The target is bacterial thioredoxin: MGAVAELTGASFEQDVLKSEVPVLVDFWAPWCGPCRHIAPVVEELALENGESVKVAKVNIDDHPGIAESYGISSIPTLMVFKAGDVVERLVGVQPKQRMQEVLDAAKG

The starting binder is a nanobody, numbered sequentially along its chain: QVQLVESGGGLVRTGGSLRLSCAASGSISSSSLMKWYRQAPGLQREWIATIRSKRLIFYASSVEGRFTGSRENEETVYLYLNNLEPEDTAVYYCEVYERKTEDSYWGQGTQVTVSS

Backbone model:
């Protein structure tokens, strides 16, 4: 019920790669404490940015193929997709302001 | 009934390296995750790495680049600790997590002490 869509292998192409707006993707796992610490902040970003961006998450424990395809070896990792391309990668816990800055850049 | 034994800990100087081992005995399914944690004195246990397979290894950002995990087989994993700092002093624990049953099995830990 959060504003952050949970992606599957089936939905990743349509909802991220083919998105008409930038997509922030949170790569996470349930056993990752720092991942759980940033989750509320990622949710706030989703609510505050409206339809100008999409915010989604991938549980790398359930979808290891997606993680492998993007070379994810450290979590949390946030990636910003624009027109199917990765335009930013933020590794580790990041301040909300930094996340917002990369989203703002992707809109433009 | 999985039993885990960590080994390879010890006293090392700042900048040194160690290889930790975790060996499991008993029934381990191929879907299990072998994970590394550490607990420094007075702090909560901290997740540091998950070794899902020989190719799929995930790290906490605090240790990426310095620590490297590997999996020899379904029952044995390693953690290579490089460029150690005093802040890495902790008891290092291995966990086997069975995803289907959500059961966890823990070793007794191996002490790593990093001196200046």
């Amino acid at each position: 019920m959060g504003a952050v869509a949970e992606l599957t292998g089936a939905s990743f192409e349509q909802d991220v790669l083919k998105s008409e707006v930038p997509v922030l993707v949170d790569f996470w796992a349930p056993w990752c404490g720092p991942c759980r610490h940033i989750a509320p902040v990622v949710e706030e970003l989703a609510l505050e940015n409206g339809e100008s961006v999409k915010v989604a998450k991938v549980n790398i424990d359930d979808h290891p193929g997606i993680a492998e395809s993007y070379g994810i070896s450290s979590i949390p990792t946030l990636m910003v997709f624009k027109a199917g391309d990765v335009v930013e990668r933020l590794v580790g816990v990041q301040p909300k302001q930094r996340m917002q800055e990369v989203l703002d850049a992707a809109k433009g | 009934q999985v039993q885990l034994v960590e080994s390879g800990g010890g006293l090392v100087r700042t900048g040194g390296s160690l290889r930790l081992s975790c060996a499991a005995s008993g029934s381990i399914s191929s879907s299990s995750l072998m994970k590394w944690y550490r607990q420094a004195p007075g702090l909560q246990r901290e997740w540091i790495a998950t070794i899902r397979s020989k190719r799929l290894i995930f790290y906490a950002s605090s240790v990426e680049g310095r620590f490297t995990g590997s999996r020899e087989n379904e029952e044995t994993v390693y953690l290579y600790l490089n460029n150690l700092e005093p802040e890495d002093t902790a008891v290092y624990y291995c966990e086997v997590y069975e995803r289907k049953t959500e059961d966890s099995y823990w070793g007794q830990g191996t002490q790593v002490t990093v001196s200046s």

All structures and effects on binding described here are computed rather than measured.

## Design 1: T50I + L56P

T50I + L56P underperforms the starting nanobody, our template, by a wide margin in silico. In the template's CDR2 loop, Thr50 rests against the target's Trp31, and Leu56 against its Pro64 and Glu68. Isoleucine adds bulk and proline constrains the backbone, so either could disturb the fit. The variant has no reliable modelled placement, leaving its contacts unknown.

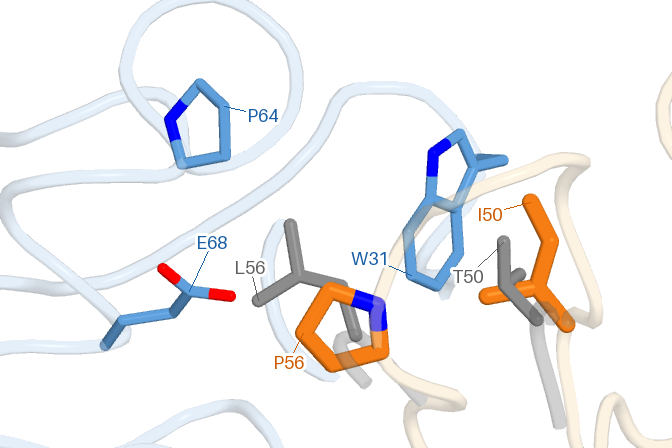
T50I + L56P near the target's Trp31, Pro64 and Glu68, with old side chains gray, new ones orange and target residues blue. The close-ups each come from a single predicted structure, whose polar contacts are dashed; the text follows the consensus of the predictions, so the two can differ.

## Design 2: L33V + F58N

L33V + F58N is predicted to weaken binding sharply. The binder's Leu33, in CDR1, touches the target's Trp31, while Phe58, in CDR2, covers the target's Trp31, Ile60, Ala67 and Ile72. No dependable complex emerges, but a shorter valine and a polar asparagine would plausibly cover this hydrophobic patch less well.

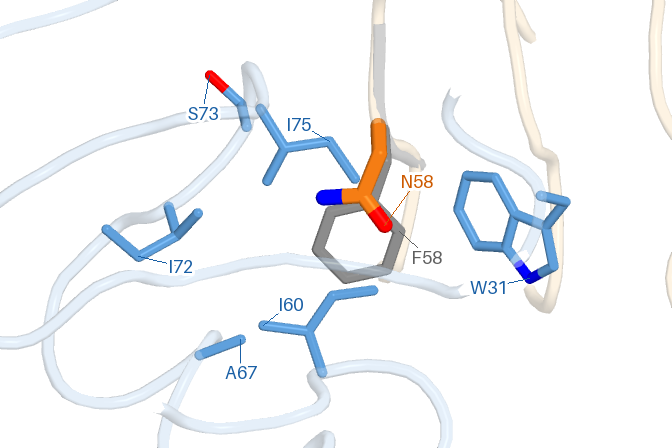
F58N laid onto the earlier design's pose, near the target's Trp31, Ile60, Ala67 and Ile72.

## Design 3: T50I + Y59W

With T50I + Y59W, the design underperforms badly in silico. The binder's Tyr59 pairs its backbone with the target's Ser73 and Ile75 and also hydrogen-bonds to Ser74. Tryptophan could make the same backbone bonds, so the trouble may be its bulk, or isoleucine's beside the target's Trp31. The variant's placement is uncertain.

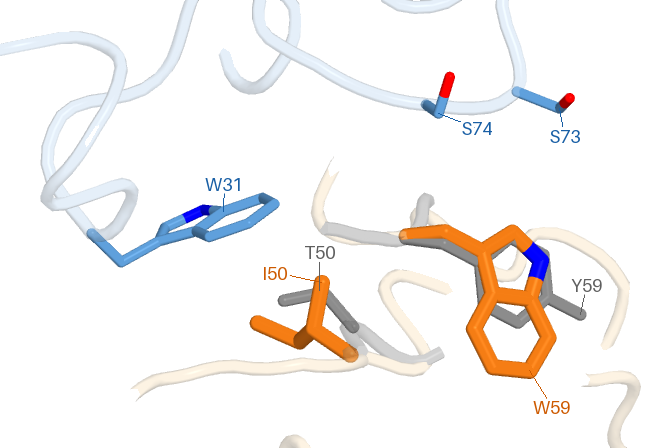
T50I + Y59W with the target's Trp31, Ser73 and Ser74.

## Design 4: F58I

F58I is predicted to weaken binding. Isoleucine keeps the position hydrophobic but lacks the flat ring that reaches the target's Trp31 and Ala67. Lost coverage is a reasonable guess, though the modelled complex is too uncertain to confirm it.

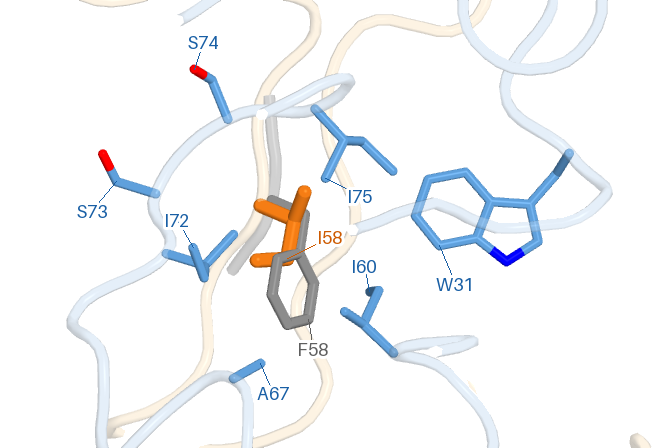
F58I among the target's Trp31, Ile60, Ala67 and Ile72.

## Design 5: R55N + I57G

R55N + I57G greatly underperforms the template in silico, with no settled binding mode. In CDR2, Arg55 forms a salt bridge with the target's Glu68, and Ile57 only grazes its Ser73. Neutral asparagine cannot keep that charge pair, and glycine may loosen the backbone.

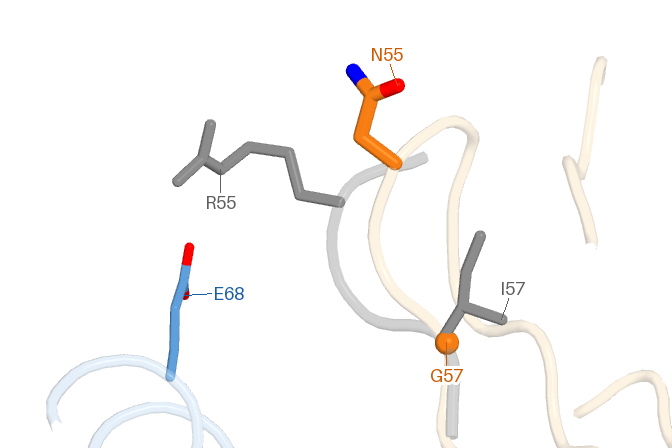
R55N + I57G with the target's Glu68.

## Design 6: T50W + Y59Q

A large loss in predicted binding follows T50W + Y59Q. Tryptophan may crowd the spot where the binder's small Thr50 meets the target's Trp31. Glutamine removes a ring that could be steadying the backbone paired with the target's Ser73 and Ile75. Without a credible complex, both ideas stay tentative.

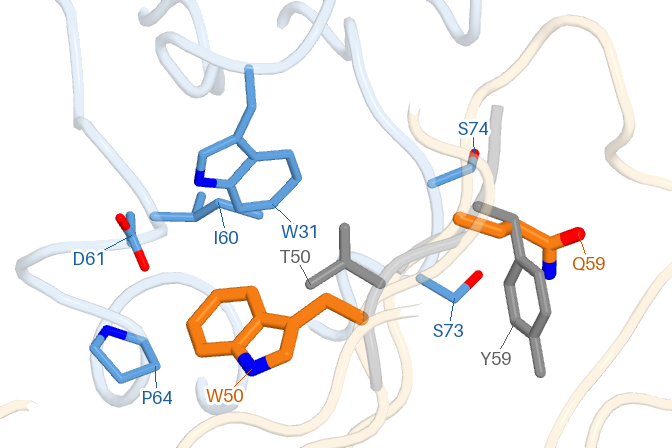
T50W + Y59Q near the target's Trp31, Ser73 and Ser74.

## Design 7: K35Y

K35Y underperforms in silico. The binder's Lys35, in CDR1, lies against the target's Trp31, a favorable setting for a long, flexible, positively charged side chain. A rigid tyrosine may fit less easily, though its position cannot be pinned down.

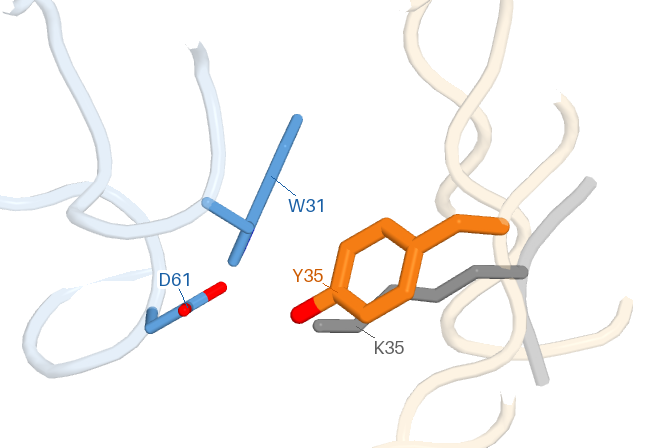
K35Y beside the target's Trp31 and Asp61.

## Design 8: L33F + F58L

Predicted binding weakens substantially with L33F + F58L. Both binder positions originally touch the target's Trp31, and the changes effectively move a ring from one to the other. The new contacts are unresolved, but hydrophobicity alone seems insufficient without a matching shape.

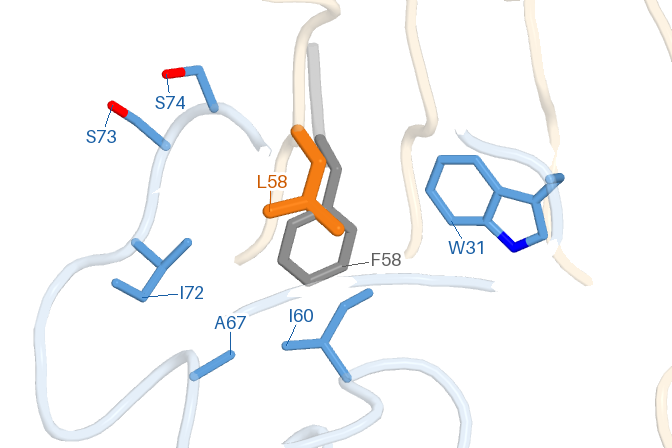
F58L near the target's Trp31, Ile60, Ala67 and Ile72.

## Design 9: R99E

R99E is predicted to weaken binding. From CDR3, Arg99 forms salt bridges with the target's Asp61 and Asp62 and hydrogen-bonds to the Asp61 backbone. Glutamate probably turns that attraction into repulsion, and the design finds no convincing placement.

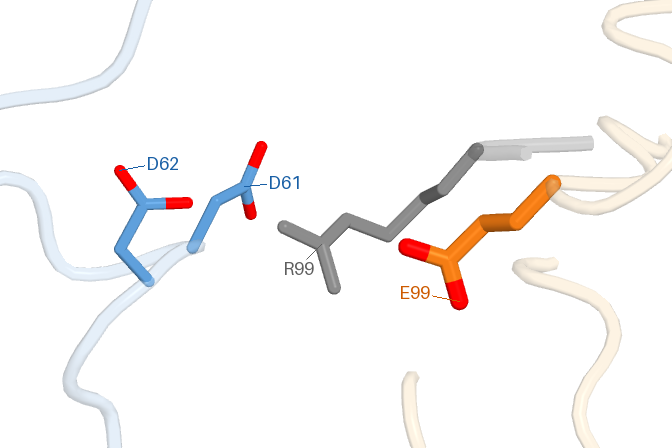
R99E with the target's Asp61 and Asp62.

## Design 10: K35D

The charge reversal K35D underperforms in silico, and its binding mode is unclear. Aspartate is short and negative, a poor stand-in for lysine against the target's Trp31. Together with K35Y, this suggests that lysine's flexible reach or positive charge matters.

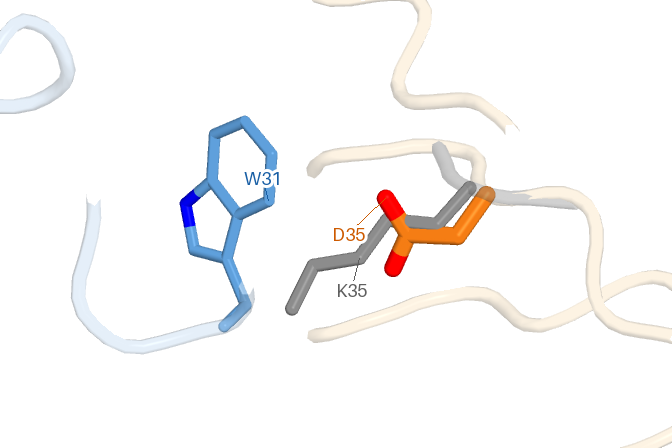
K35D beside the target's Trp31.

## Design 11: L33V + I57S

L33V + I57S underperforms heavily in silico and yields no trustworthy complex. Valine may fall short of the target's Trp31. The binder's Ile57 hardly meets the target, so any cost of serine could come through the shape of CDR2.

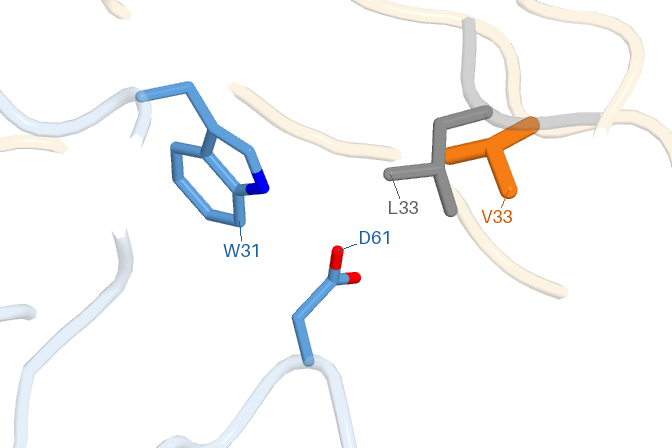
L33V near the target's Trp31 and Asp61.

## Design 12: Y59W

On its own, Y59W is predicted to weaken binding, though less than it does alongside T50I. The binder's Tyr59 bonds to the target's Ser73, Ser74 and Ile75 through its backbone, so the original contacts do not explain the loss. A larger ring might shift that backbone, but no firm structure shows this.

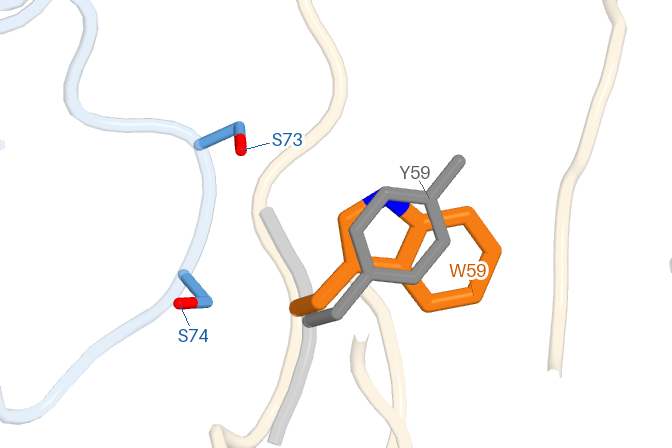
Y59W with the target's Ser73 and Ser74.

## Design 13: R55Y + R99N

R55Y + R99N brings a steep drop in predicted binding, and the placement becomes uncertain. The binder loses the arginines that pair with the target's Glu68 and with its Asp61 and Asp62. Neutral replacements likely suit these acidic residues less well, though neither change is tested alone.

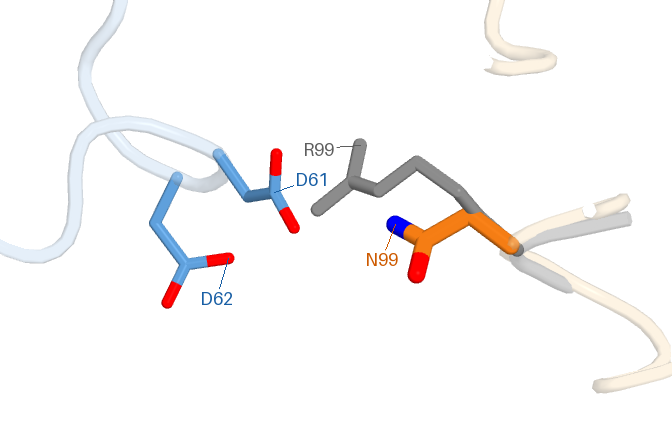
R99N near the target's Asp61 and Asp62.

## Design 14: L33V + T50I

Combining L33V + T50I underperforms by a wide margin in silico. Both original side chains touch the target's Trp31. Shrinking one while enlarging the other may distort the pocket around that ring, although the new arrangement remains unresolved.

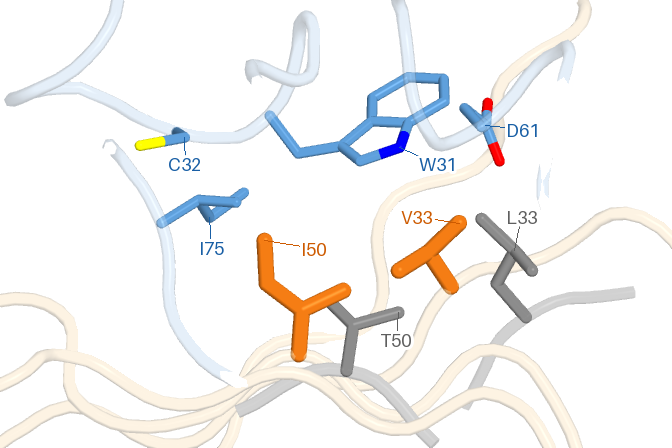
L33V + T50I near the target's Trp31, Cys32, Asp61 and Ile75.

## Design 15: L33Q + K35E

L33Q + K35E is predicted to weaken binding severely, leaving no well-defined complex. A polar amide and a negative charge replace the leucine and lysine that flank the target's Trp31, probably making a less welcoming site for its ring.

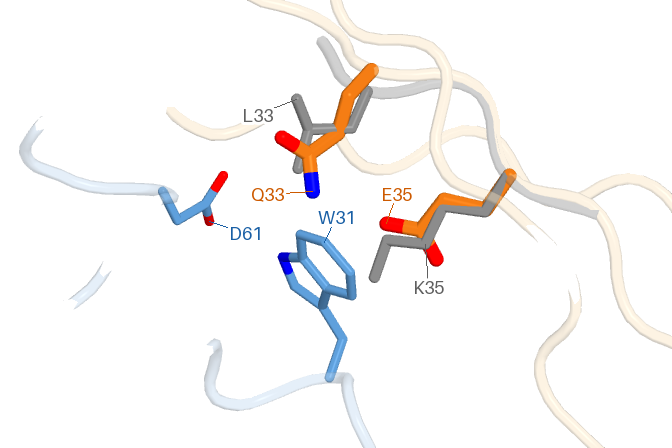
L33Q + K35E laid onto the earlier design's pose, with the target's Trp31 and Asp61.

## Design 16: R52F + F58I

R52F + F58I outperforms the template by a wide margin in silico and takes its place. In CDR2, Arg52 had touched the target's Pro64 and held Asp61 through a salt bridge and a hydrogen bond. Phe52 gives up those polar bonds and lies against the target's Trp31, Ile60, Asp61 and Pro64.

Ile58 keeps contact with the target's Ile60 and Ile72, leaves Trp31 and Ala67, and now meets Ser73, Ser74 and Ile75. The binder's framework residue Ser61 also gains a backbone hydrogen bond with the target's Ile75.

Since F58I alone underperformed, context matters. Perhaps Phe52 takes over covering the target's Trp31 while isoleucine lets the neighboring backbones draw together. R52F is never tested alone, so the gain belongs to the pair.

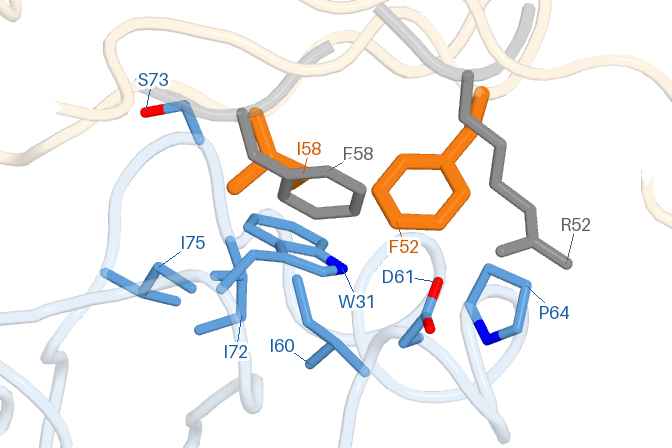
R52F + F58I with the target's Trp31, Ile60, Asp61, Pro64, Ile72, Ser73 and Ile75.

## Design 17: S29D + S53P

S29D + S53P is predicted to strengthen binding, and both changes join the template. Neither position 29 in CDR1 nor 53 in CDR2 touches the target consistently, before or after, so contacts do not explain the gain. Proline might stiffen the loop beside the binder's Phe52, but aspartate could matter just as much.

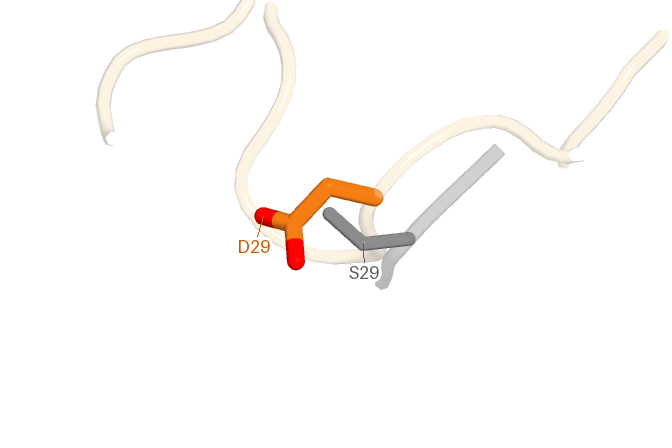
S29D, with no target residue close enough to be drawn.

## Design 18: Y97E

Y97E outperforms the template in silico and is carried forward. Neither tyrosine nor glutamate at this CDR3 position makes lasting contact with the target. The benefit is presumably indirect, perhaps through loop shape or charge balance within the nanobody.

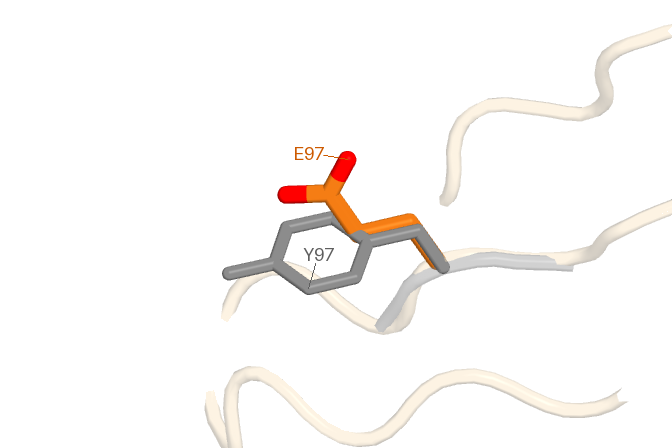
Y97E, with no target residue near enough to appear.

## Design 19: F52R + I58F

F52R + I58F underperforms sharply in silico, so the template stands. The restored Arg52 regains its salt bridge with the target's Asp61, and Phe58 returns to the target's Trp31 and Ala67. However, the binder's Ser61 loses its hydrogen bonds to the target's Ser74 and Ile75. The salt bridge apparently cannot make up for the packing and hydrogen bonds that come with Phe52 and Ile58.

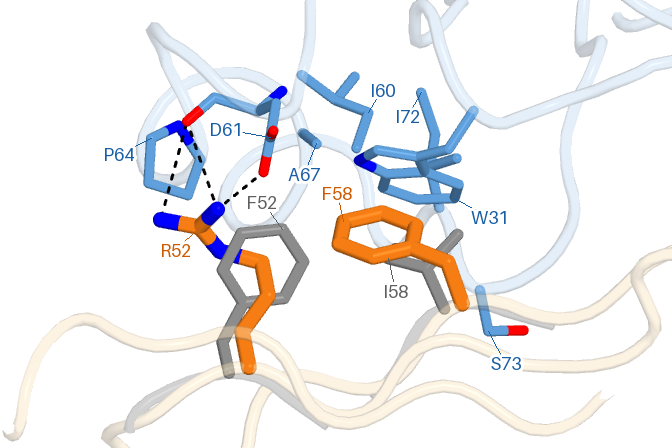
F52R + I58F near the target's Trp31, Ile60, Asp61, Pro64, Ala67, Ile72 and Ser73.

## What thioredoxin wants from a binder

The best design is design 18, carrying S29D + R52F + S53P + F58I + Y97E. It far outperforms the starting nanobody in silico, and its interface is modelled with confidence.

Its sequence is: QVQLVESGGGLVRTGGSLRLSCAASGSIDSSSLMKWYRQAPGLQREWIATIFPKRLIIYASSVEGRFTGSRENEETVYLYLNNLEPEDTAVYYCEVEERKTEDSYWGQGTQVTVSS

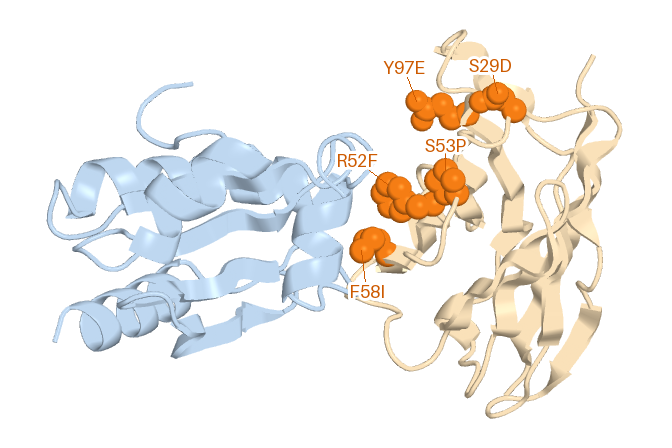
The final complex, with the target pale blue, the binder pale orange and side chains that differ from the start as orange spheres.

The predictions favor a closely fitted pocket for the target's Trp31, built from the binder's flexible Lys35, small Thr50 and aromatic Trp47 and Phe52. They favor phenylalanine at 52 together with a branched, hydrophobic isoleucine at 58, which covers the target's Ile60, Ile72 and Ile75. The binder's Leu56 adds packing against the target's Pro64 and Glu68.

Along the target's loop from Ser73 to Pro76, the favored design offers hydrogen bonds from its Tyr59, Ser61 and Glu64, many involving the backbone. It also keeps a positive Arg99 facing the target's Asp61. Away from the interface, the binder's Asp29 and Pro53 help as a pair and Glu97 helps singly, for reasons the contacts leave open.

The predictions argue against a negative charge at binder positions 35 or 99, tyrosine at 35, tryptophan at 59, and isoleucine at 58 while Arg52 remains. Changes at 33, 50, 55, 56 and 57 underperformed only in pairs, which calls for caution without showing which change carries the cost.